# Side-chain changes in an antibody Fv against a bacterial ArsR-type protein

The target, a bacterial HTH arsR-type domain-containing protein: MSAPRFDEVIHAPQRLRIVAMLAPVAGLDFGTVRDALEVSDSVLSKHLKVLEDAGYVKVQKTKRSGRTWTSASLTRAGRSAYEGHVAALRAIVDGAVETAAATE

The starting antibody Fv: VH: EVQLVQSGAEVKKPGSSVKVSCKASGGTLSNHAVSWVRQAPGQGLEWMGAIIVYFDVTNYAQKFQGRVTITADESTSTAYMELSSLRSEDTAVYYCAREARDSVTLDYWGQGTLVTVSS VL: NFMLTQPHSVSESPGKTVTISCTRSSGSIGDFYVQWYQQRPGSAPTTVIYEDNKRPSGVPDRFSGSIDSSSNSASLTISGLKTEDEADYYCQSQDTSSSEVVFGGGTKLTVL

This is the structural model for those sequences.
């Protein structure tokens, strides 16, 4: 279980949803994530780039049946950061803020 | 304690389809992904695909794309895998496995379902 | 497309230490967690290592996992080898290019 560590990159509403969706799977196609979250191409691209620059997501292009498909996967660093962020959020909600603040 | 119980063994003819069920007891599938993994006699483990139950999103191995359909029914805590256009090389034990909530670790496995494809 | 390559078989005497390797053919082993599964004959696999080096509850501490970035490999080490450790062992990681879960080919451990 990761130590609580609030993560500003993950905490953005759309990025938290993206990371939560990628966490239980090996990866998903861009279109699948876009459609499940009901966001535009540009919104998803922007957030994936922020996550990729942080080292939390790997974005990759592959060829399938003659088409180029973009996919995203949560890296080891991304999974660790997500676990720490969830732990920090639980600490805030449970009222443990005063004991060893995990915010920040 | 979570247990995954799969439907019984099946014998199928080439060209037909099979649908295997996987029911969770002592826990839920709602916050998890469910993977399907097969193992041909004397061979290794082969991942077929998964469903993220909460998002109702599937991810299929390229090898099985177009032949496999994975679904889940949250109300009965049951996942399903259907494999169509069966061939003799599809003879295998088919396992369901629940993934850990925040990783691709397969933390609970069903007992396996033998599917035999023969003429 | 990448492969996780394991030796086909390993053997060692009771009480000794064995290491099973799992080498990633492309991409970095360090980018994604590695899991290890044990499968006894006639049984479903069970997890012995997750997230590179963590043990589920009930798995003895003589099972350990490690990552070696220089050889692009993961290893499962079993010390104090017992006859009940005789099983097939599979490593598992992710393929980002296909968004798939990938298993190694498996290693048969024989305890002599």
């Amino acid at each position: 279980m990761s130590a609580p560590r609030f993560d500003e990159v993950i905490h953005a509403p759309q990025r938290l949803r993206i990371v939560a969706m990628l966490a239980p799977v090996a990866g998903l196609d861009f279109g699948t994530v876009r459609d499940a979250l009901e966001v535009s191409d540009s919104v998803l691209s922007k957030h994936l780039k922020v996550l990729e620059d942080a080292g939390y997501v790997k974005v990759q292009k592959t060829k399938r049946s003659g088409r180029t498909w973009t996919s995203a996967s949560l890296t080891r660093a991304g999974r660790s950061a997500y676990e720490g962020h969830v732990a920090a959020l639980r600490a805030i909600v449970d009222g443990a803020v005063e004991t060893a603040a995990a915010t920040e | 304690e979570v247990q995954l119980v799969q439907s019984g063994a099946e014998v199928k003819k080439p060209g037909s389809s099979v649908k295997v069920s996987c029911k969770a007891s002592g826990g839920t599938l709602s916050n998890h992904a469910v993977s399907w993994v097969r193992q041909a006699p004397g061979q290794g483990l082969e991942w077929m695909g998964a469903i993220i139950v909460y998002f109702d999103v599937t991810n299929y191995a390229q090898k099985f794309q177009g032949r496999v359909t994975i679904t889940a029914d949250e109300s009965t805590s049951t996942a399903y895998m259907e494999l169509s256009s069966l061939r003799s090389e599809d003879t295998a034990v088919y396992y369901c496995a629940r993934e850990a909530r925040d990783s691709v670790t397969l933390d609970y496995w069903g007992q396996g379902t033998l599917v035999t494809v023969s003429s | 497309n990448f492969m996780l390559t394991q030796p086909h078989s390993v053997s060692e005497s009771p009480g000794k230490t064995v290491t099973i390797s799992c080498t990633r053919s492309s991409g970095s082993i360090g980018d994604f967690y590695v899991q290890w599964y044990q499968q006894r004959p006639g049984s479903a696999p069970t997890t012995v290592i997750y997230e590179d080096n963590k043990r589920p509850s009930g798995v003895p501490d003589r099972f350990s996992g490690s990552i070696d970035s220089s050889s692009n490999s993961a290893s499962l080490t079993i010390s104090g080898l017992k006859t009940e450790d005789e099983a097939d062992y599979y490593c598992q990681s992710q393929d980002t290019s296909s968004s798939e879960v990938v298993f190694g080919g498996g290693t048969k451990l024989t305890v002599l």

Every structure and outcome described here is computed rather than measured. Residues are numbered sequentially along each chain, and binder residues are marked VH or VL.

The site centres on the target loop from P24 to D29. In the starting design, CDR-H2 of VH covers a nonpolar patch formed by target M21, P24, V25 and L28, while CDR-L3 of VL lies along target A26, G27 and the neighbouring strands. CDR-H3, CDR-L1 and CDR-L2 face a charged helical surface bearing target R76, R79, E83 and R90.

## Trial 1: VH S103T

VH S103, in CDR-H3, only grazes target A23, P24 and R79. Changing it to threonine is predicted to be neutral, so the starting design remains the running best. Threonine keeps these faint contacts and brushes target E83, but its extra methyl group probably adds too little reach to matter.

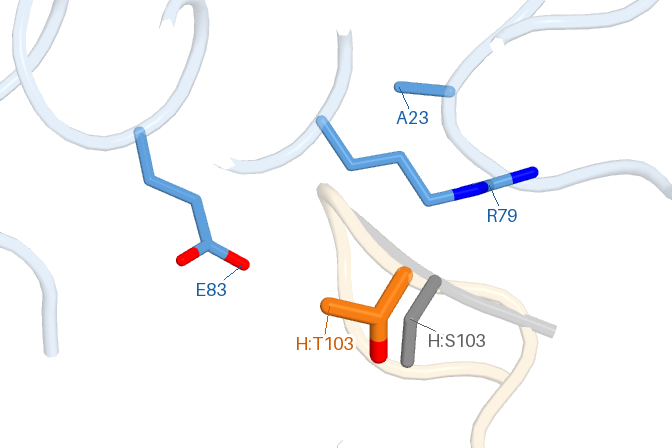
VH S103T beside target A23, R79 and E83, with the old side chain in gray, the new one in orange and target residues in blue. Throughout, dashed lines are the polar contacts of just the one model drawn; the text counts only contacts that most of the models share.

## Trial 2: VH S103K

The same serine, loosely placed by target A23, P24 and R79, becomes lysine. Predicted binding is stronger, and the change is carried forward.

VH K103 forms a salt bridge with target E83. Two like-charge pairings also disappear, VH D102 with target E83 and VH R101 with target R90. Lysine likely helps because it has both the length and the positive charge to engage the glutamate, which serine and threonine lack.

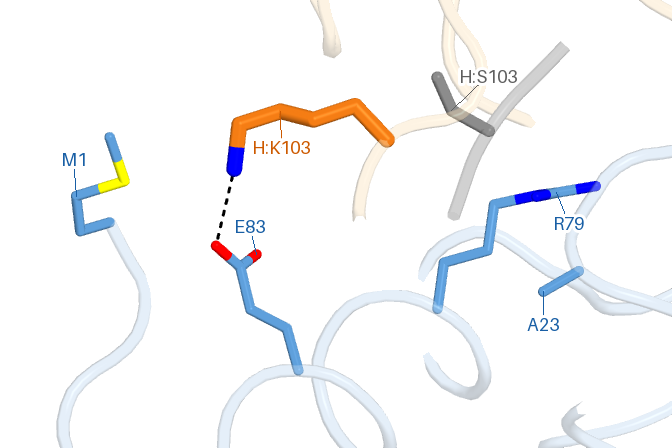
VH S103K with target M1, A23, R79 and E83.

## Trial 3: VL S99L

VL S99, in CDR-L3, rests against target G27 and hydrogen-bonds to target S71. With leucine in its place, the modelled interface improves, giving a new running best.

Leucine lies across target G27, L28, D29 and S71. Covering more of the loop appears to outweigh losing both the serine's hydrogen bond and a salt bridge between VL D31 and target K58.

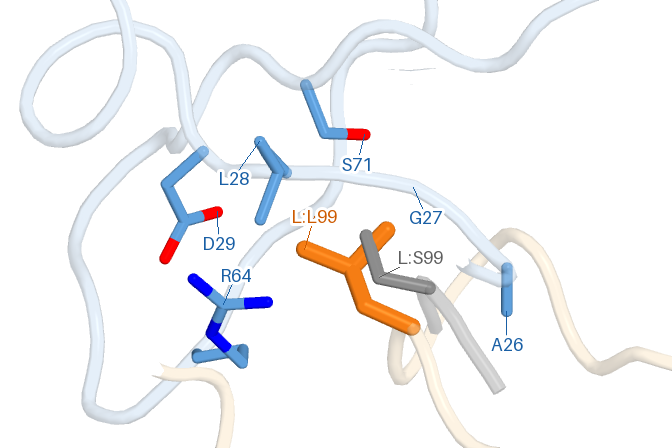
VL S99L with target G27, L28, D29 and S71.

## Trial 4: VL V101Q

Glutamine replaces VL V101, a CDR-L3 residue in marginal contact with target A26. The change is predicted to strengthen binding and joins the running best.

Glutamine skims target P24, V25 and A26 without forming a firm interaction. A longer, polar side chain may suit the loop's backbone, but the contacts do not explain the gain.

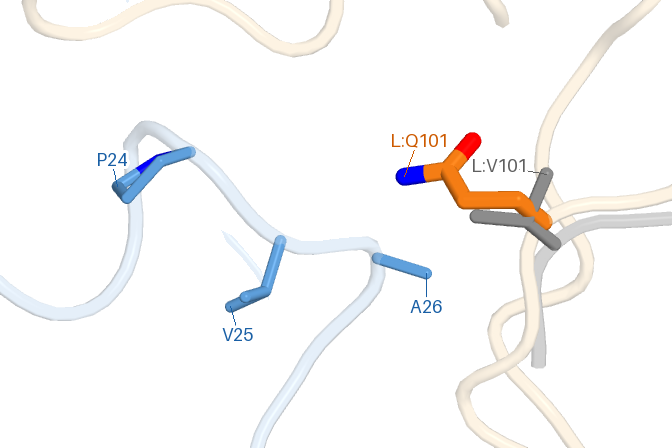
VL V101Q near target P24, V25 and A26.

## Trial 5: VH I52V

VH I52, in CDR-H2, sits against target M21, P24 and V25. Shortening it to valine leaves predicted binding about the same, and isoleucine stays.

Valine retains close contact only with target P24, while VH V57 now meets target M21. That neighbour may compensate for the missing carbon, and valine preserves isoleucine's nonpolar character and its branch at the beta carbon, next to the backbone.

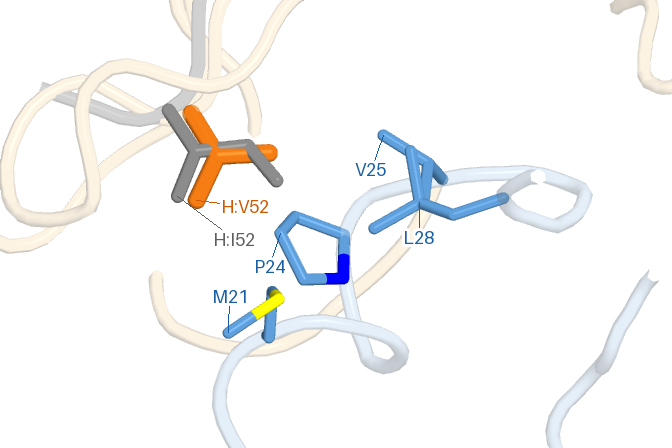
VH I52V with target M21, P24, V25 and L28.

## Trial 6: VH I52L

VH I52, on target M21, P24 and V25, now becomes its isomer leucine. Predicted binding is much weaker, and the change is dropped.

Leucine touches the same residues. Nearby, VH V104 loses contact with target V25, whose backbone gains a hydrogen bond from VL Q94. These shifts hardly explain so large a loss. Possibly, moving the branch one carbon outward makes the fit awkward.

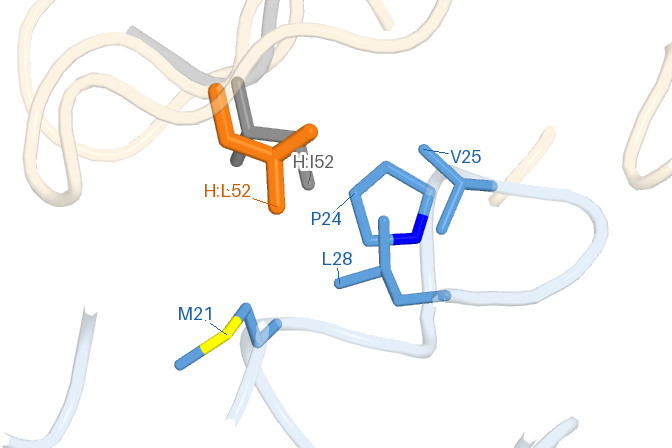
VH I52L beside target M21, P24, V25 and L28.

## Trial 7: VL L99S

VL L99, spanning target G27, L28, D29 and S71, reverts to serine. This is predicted to weaken binding, so leucine is kept. Serine lies against target G27 alone, supporting the inference that this position benefits from covering more of the loop.

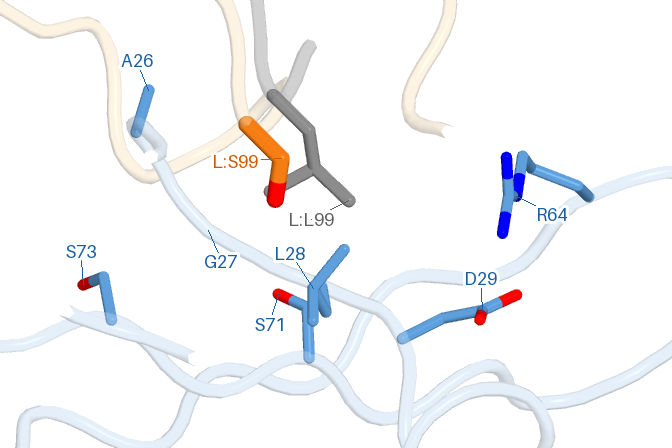
VL L99S with target G27, L28, D29 and S71.

## Trial 8: VL E100V

VL E100, in CDR-L3, makes glancing contact with target A26. Valine here is predicted to be neutral and is not adopted. Its contact with target A26 is just as faint, which suggests that neither side chain contributes much to the interface.

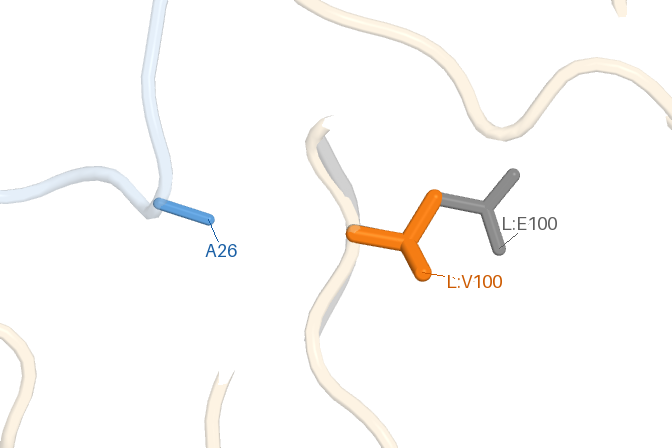
VL E100V near target A26.

## Trial 9: VH I52Y

Tyrosine takes the place of VH I52 against target M21, P24 and V25. The modelled interface deteriorates, and the running best stands.

Of those partners, tyrosine keeps only target P24, which loses its contacts with VH A33 and E99. The ring probably crowds this part of the site. Gains elsewhere, including a salt bridge from VL D31 to target K58, do not appear to make up for it.

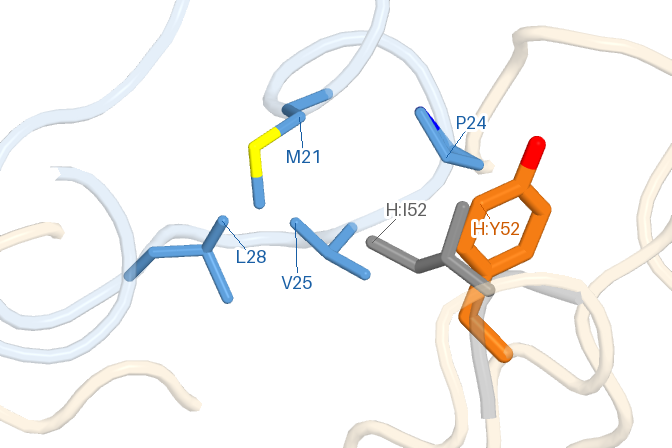
VH I52Y with target M21, P24, V25 and L28.

## Trial 10: VH A33K

VH A33, in CDR-H1, sets its methyl group against target P24. Changing it to lysine is predicted to be strongly deleterious, so alanine remains.

The variant cannot be placed reliably on the target, leaving its contacts unknown. A plausible reason is that a long, charged side chain cannot fit where alanine meets the proline ring.

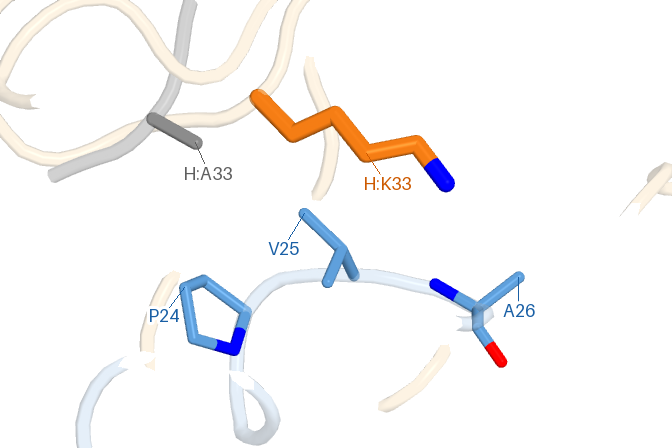
VH A33K with target P24, V25 and A26.

## Trial 11: VH F55V

In the running best, VH F55 of CDR-H2 lies along target helix residues R17, A20 and M21. With valine there, predicted binding is weaker, and the change is set aside.

Valine reaches only target M21, probably because it is too short to span the helix surface. Farther off, VH D102 loses its hold on target Y82, and VH K103 loses its salt bridge to target E83.

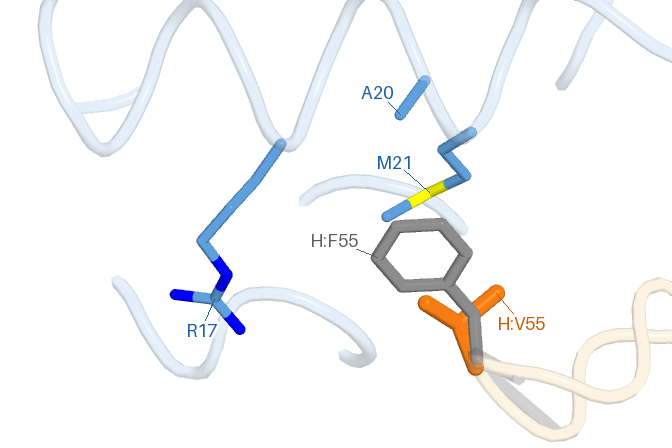
VH F55V beside target R17, A20 and M21.

## Trial 12: VH F55Y

Tyrosine adds a hydroxyl to the VH F55 ring that covers target R17, A20 and M21. The change is predicted to be deleterious, and phenylalanine is retained.

Tyrosine keeps target M21 but trades target R17 and A20 for A36 and L37, and the bridge from VH K103 to target E83 is again lost. The hydroxyl may force the ring to shift, so being aromatic does not seem sufficient.

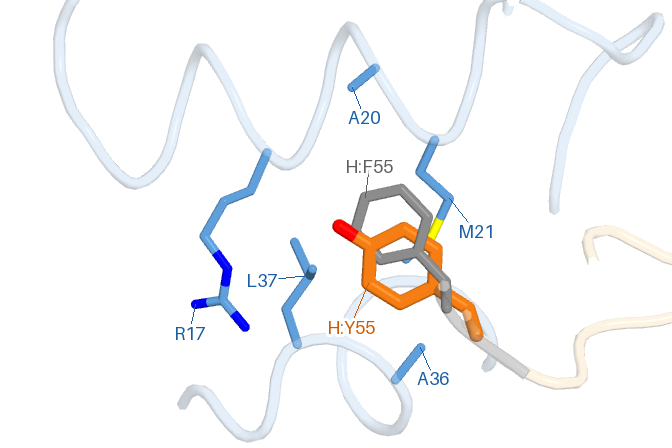
VH F55Y with target R17, A20, M21, A36 and L37.

## Trial 13: VH I52T

VH I52, in contact with target M21, P24 and V25, becomes threonine. The modelled interface deteriorates sharply, and isoleucine stays.

Threonine merely brushes target P24 and V25, and VH A33 loses contact with target P24. Since the similarly shaped valine is tolerated, the likely problem is a hydroxyl facing a nonpolar patch. Together, the variants suggest a need for both beta branching and hydrophobicity.

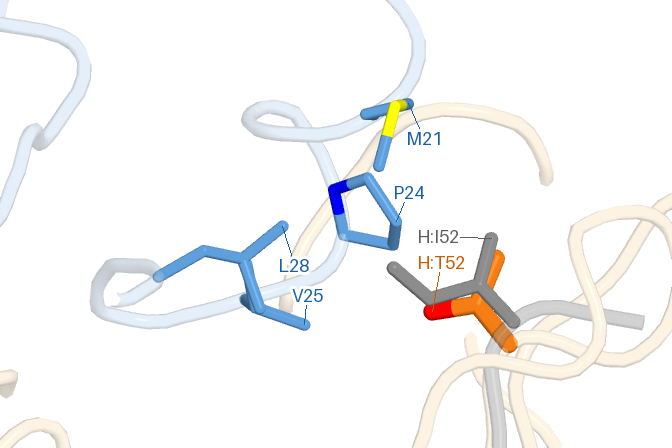
VH I52T near target M21, P24, V25 and L28.

## Trial 14: VH E99H

VH E99, at the start of CDR-H3, leans on target P24. Replacing it with histidine is predicted to be beneficial, and this variant becomes the running best.

Histidine forms a hydrogen bond to the backbone of target P24. A proline's backbone can only accept such a bond, through its carbonyl. Histidine can donate one whereas a charged glutamate cannot, which probably accounts for the gain.

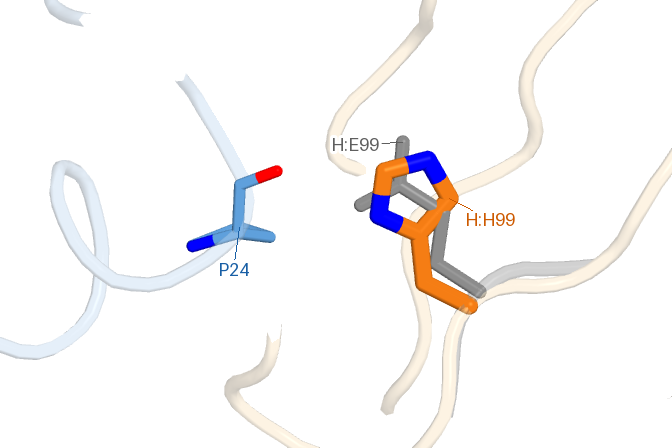
VH E99H beside target P24.

## Trial 15: VL G30D

VL G30, in CDR-L1, hydrogen-bonds through its backbone to target R76. Aspartate leaves predicted binding essentially unchanged, so glycine is kept. The backbone bond persists and no salt bridge appears, suggesting that the new carboxylate is not positioned to use the arginine's charge.

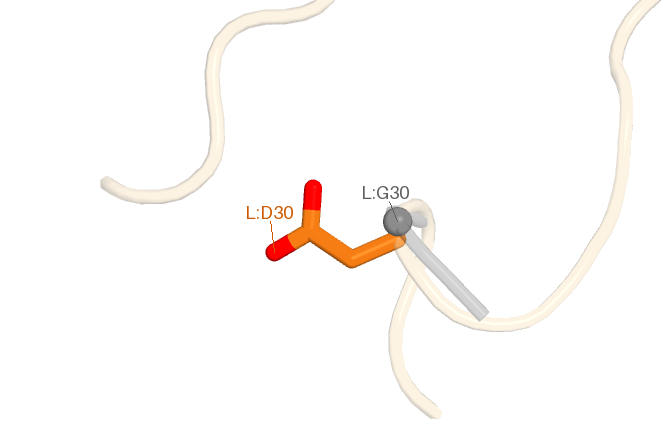
VL G30D, with no target residue close enough to be drawn.

## Trial 16: VL D52E

VL D52, in CDR-L2, forms a salt bridge with target R76. Lengthening it to glutamate is predicted to be neutral, and aspartate remains.

The bridge survives, and the backbone of VL F32 gains a hydrogen bond to target R76 without evident benefit. The flexible arginine can apparently accommodate either acid.

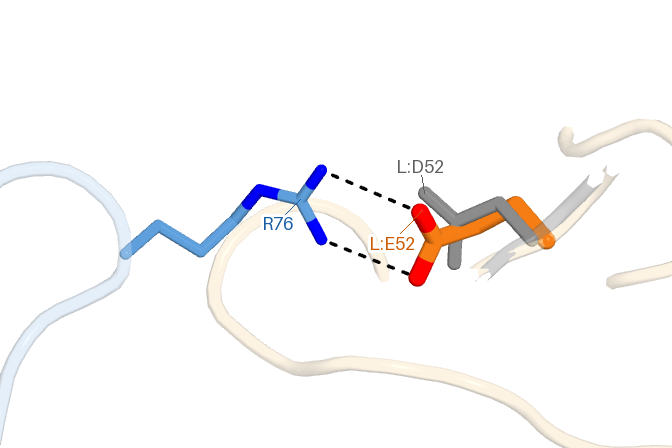
VL D52E with target R76.

## Trial 17: VL S98G

VL S98, in CDR-L3, has no consistent contact with the target. Changing it to glycine is predicted to weaken binding, so serine stays.

Glycine lightly touches target A26, G27 and S73. Across the interface, VH I52 loses target M21 and VH F55 loses target R17 and A20, although other VH contacts form. Glycine may loosen CDR-L3 and let the Fv settle differently, showing how a residue could matter without touching the target.

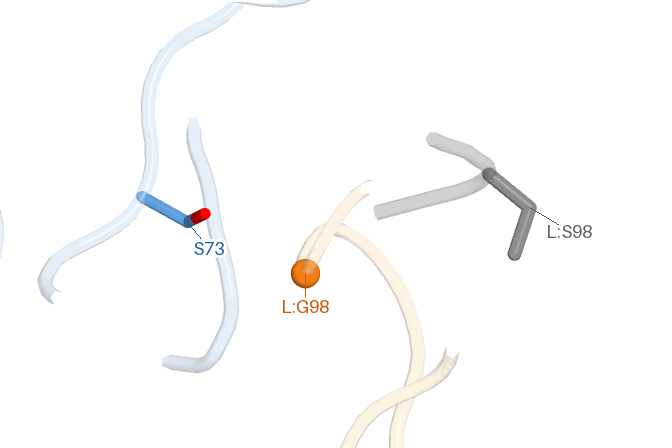
VL S98G near target S73, with the old binder laid onto the new pose.

## Trial 18: VL L99N

VL L99 now rests on target G27, L28 and S71. With asparagine instead, predicted binding is about the same, and the running best keeps leucine.

Asparagine still covers target G27 and L28 and adds a hydrogen bond to target D29. Because it matches leucine while serine falls short, reach seems to matter more here than hydrophobicity.

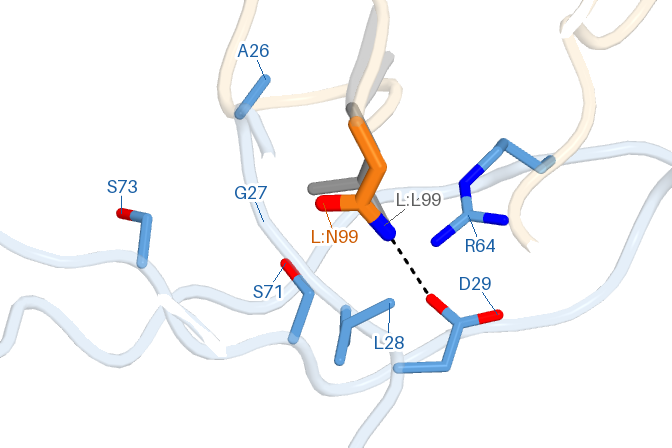
VL L99N with target G27, L28, D29 and S71.

## The final design: VH E99H+S103K and VL S99L+V101Q

The best design overall: VH: EVQLVQSGAEVKKPGSSVKVSCKASGGTLSNHAVSWVRQAPGQGLEWMGAIIVYFDVTNYAQKFQGRVTITADESTSTAYMELSSLRSEDTAVYYCARHARDKVTLDYWGQGTLVTVSS VL: NFMLTQPHSVSESPGKTVTISCTRSSGSIGDFYVQWYQQRPGSAPTTVIYEDNKRPSGVPDRFSGSIDSSSNSASLTISGLKTEDEADYYCQSQDTSSLEQVFGGGTKLTVL

It carries VH E99H+S103K and VL S99L+V101Q. Its predicted binding is much stronger than that of the starting design, and its interface is modelled with confidence.

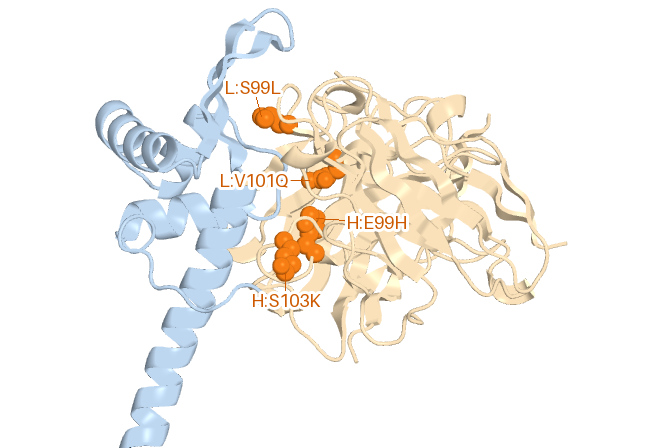
The whole final complex, with the target in pale blue, the binder in pale orange and the side chains that differ from the start as orange spheres.

## What this target wants from a binder

Around target M21, P24 and V25, the predictions favor closely fitted nonpolar side chains: a small alanine at VH 33, isoleucine or valine at VH 52, and phenylalanine at VH 55.

Along the target loop, they favor a hydrogen-bond donor such as histidine at VH 99 for the backbone of target P24, and leucine or asparagine at VL 99 to cover target G27 and L28. Glutamine is preferred to valine at VL 101, for unclear reasons.

On the charged surface, they favor lysine at VH 103 opposite target E83. Either acid at VL 52 pairs with target R76, which also meets the VL G30 backbone and VL Y33. Like charges remain close in the final model, VH R101 to target R90 and VL E51 to target E83, but changes at those positions are untested.

The predictions argue most strongly against lysine at VH 33 and leucine or threonine at VH 52. They also disfavor tyrosine at VH 52, valine or tyrosine at VH 55, serine at VL 99 and glycine at VL 98. On the nonpolar patch especially, even a chemically conservative change can cost predicted binding.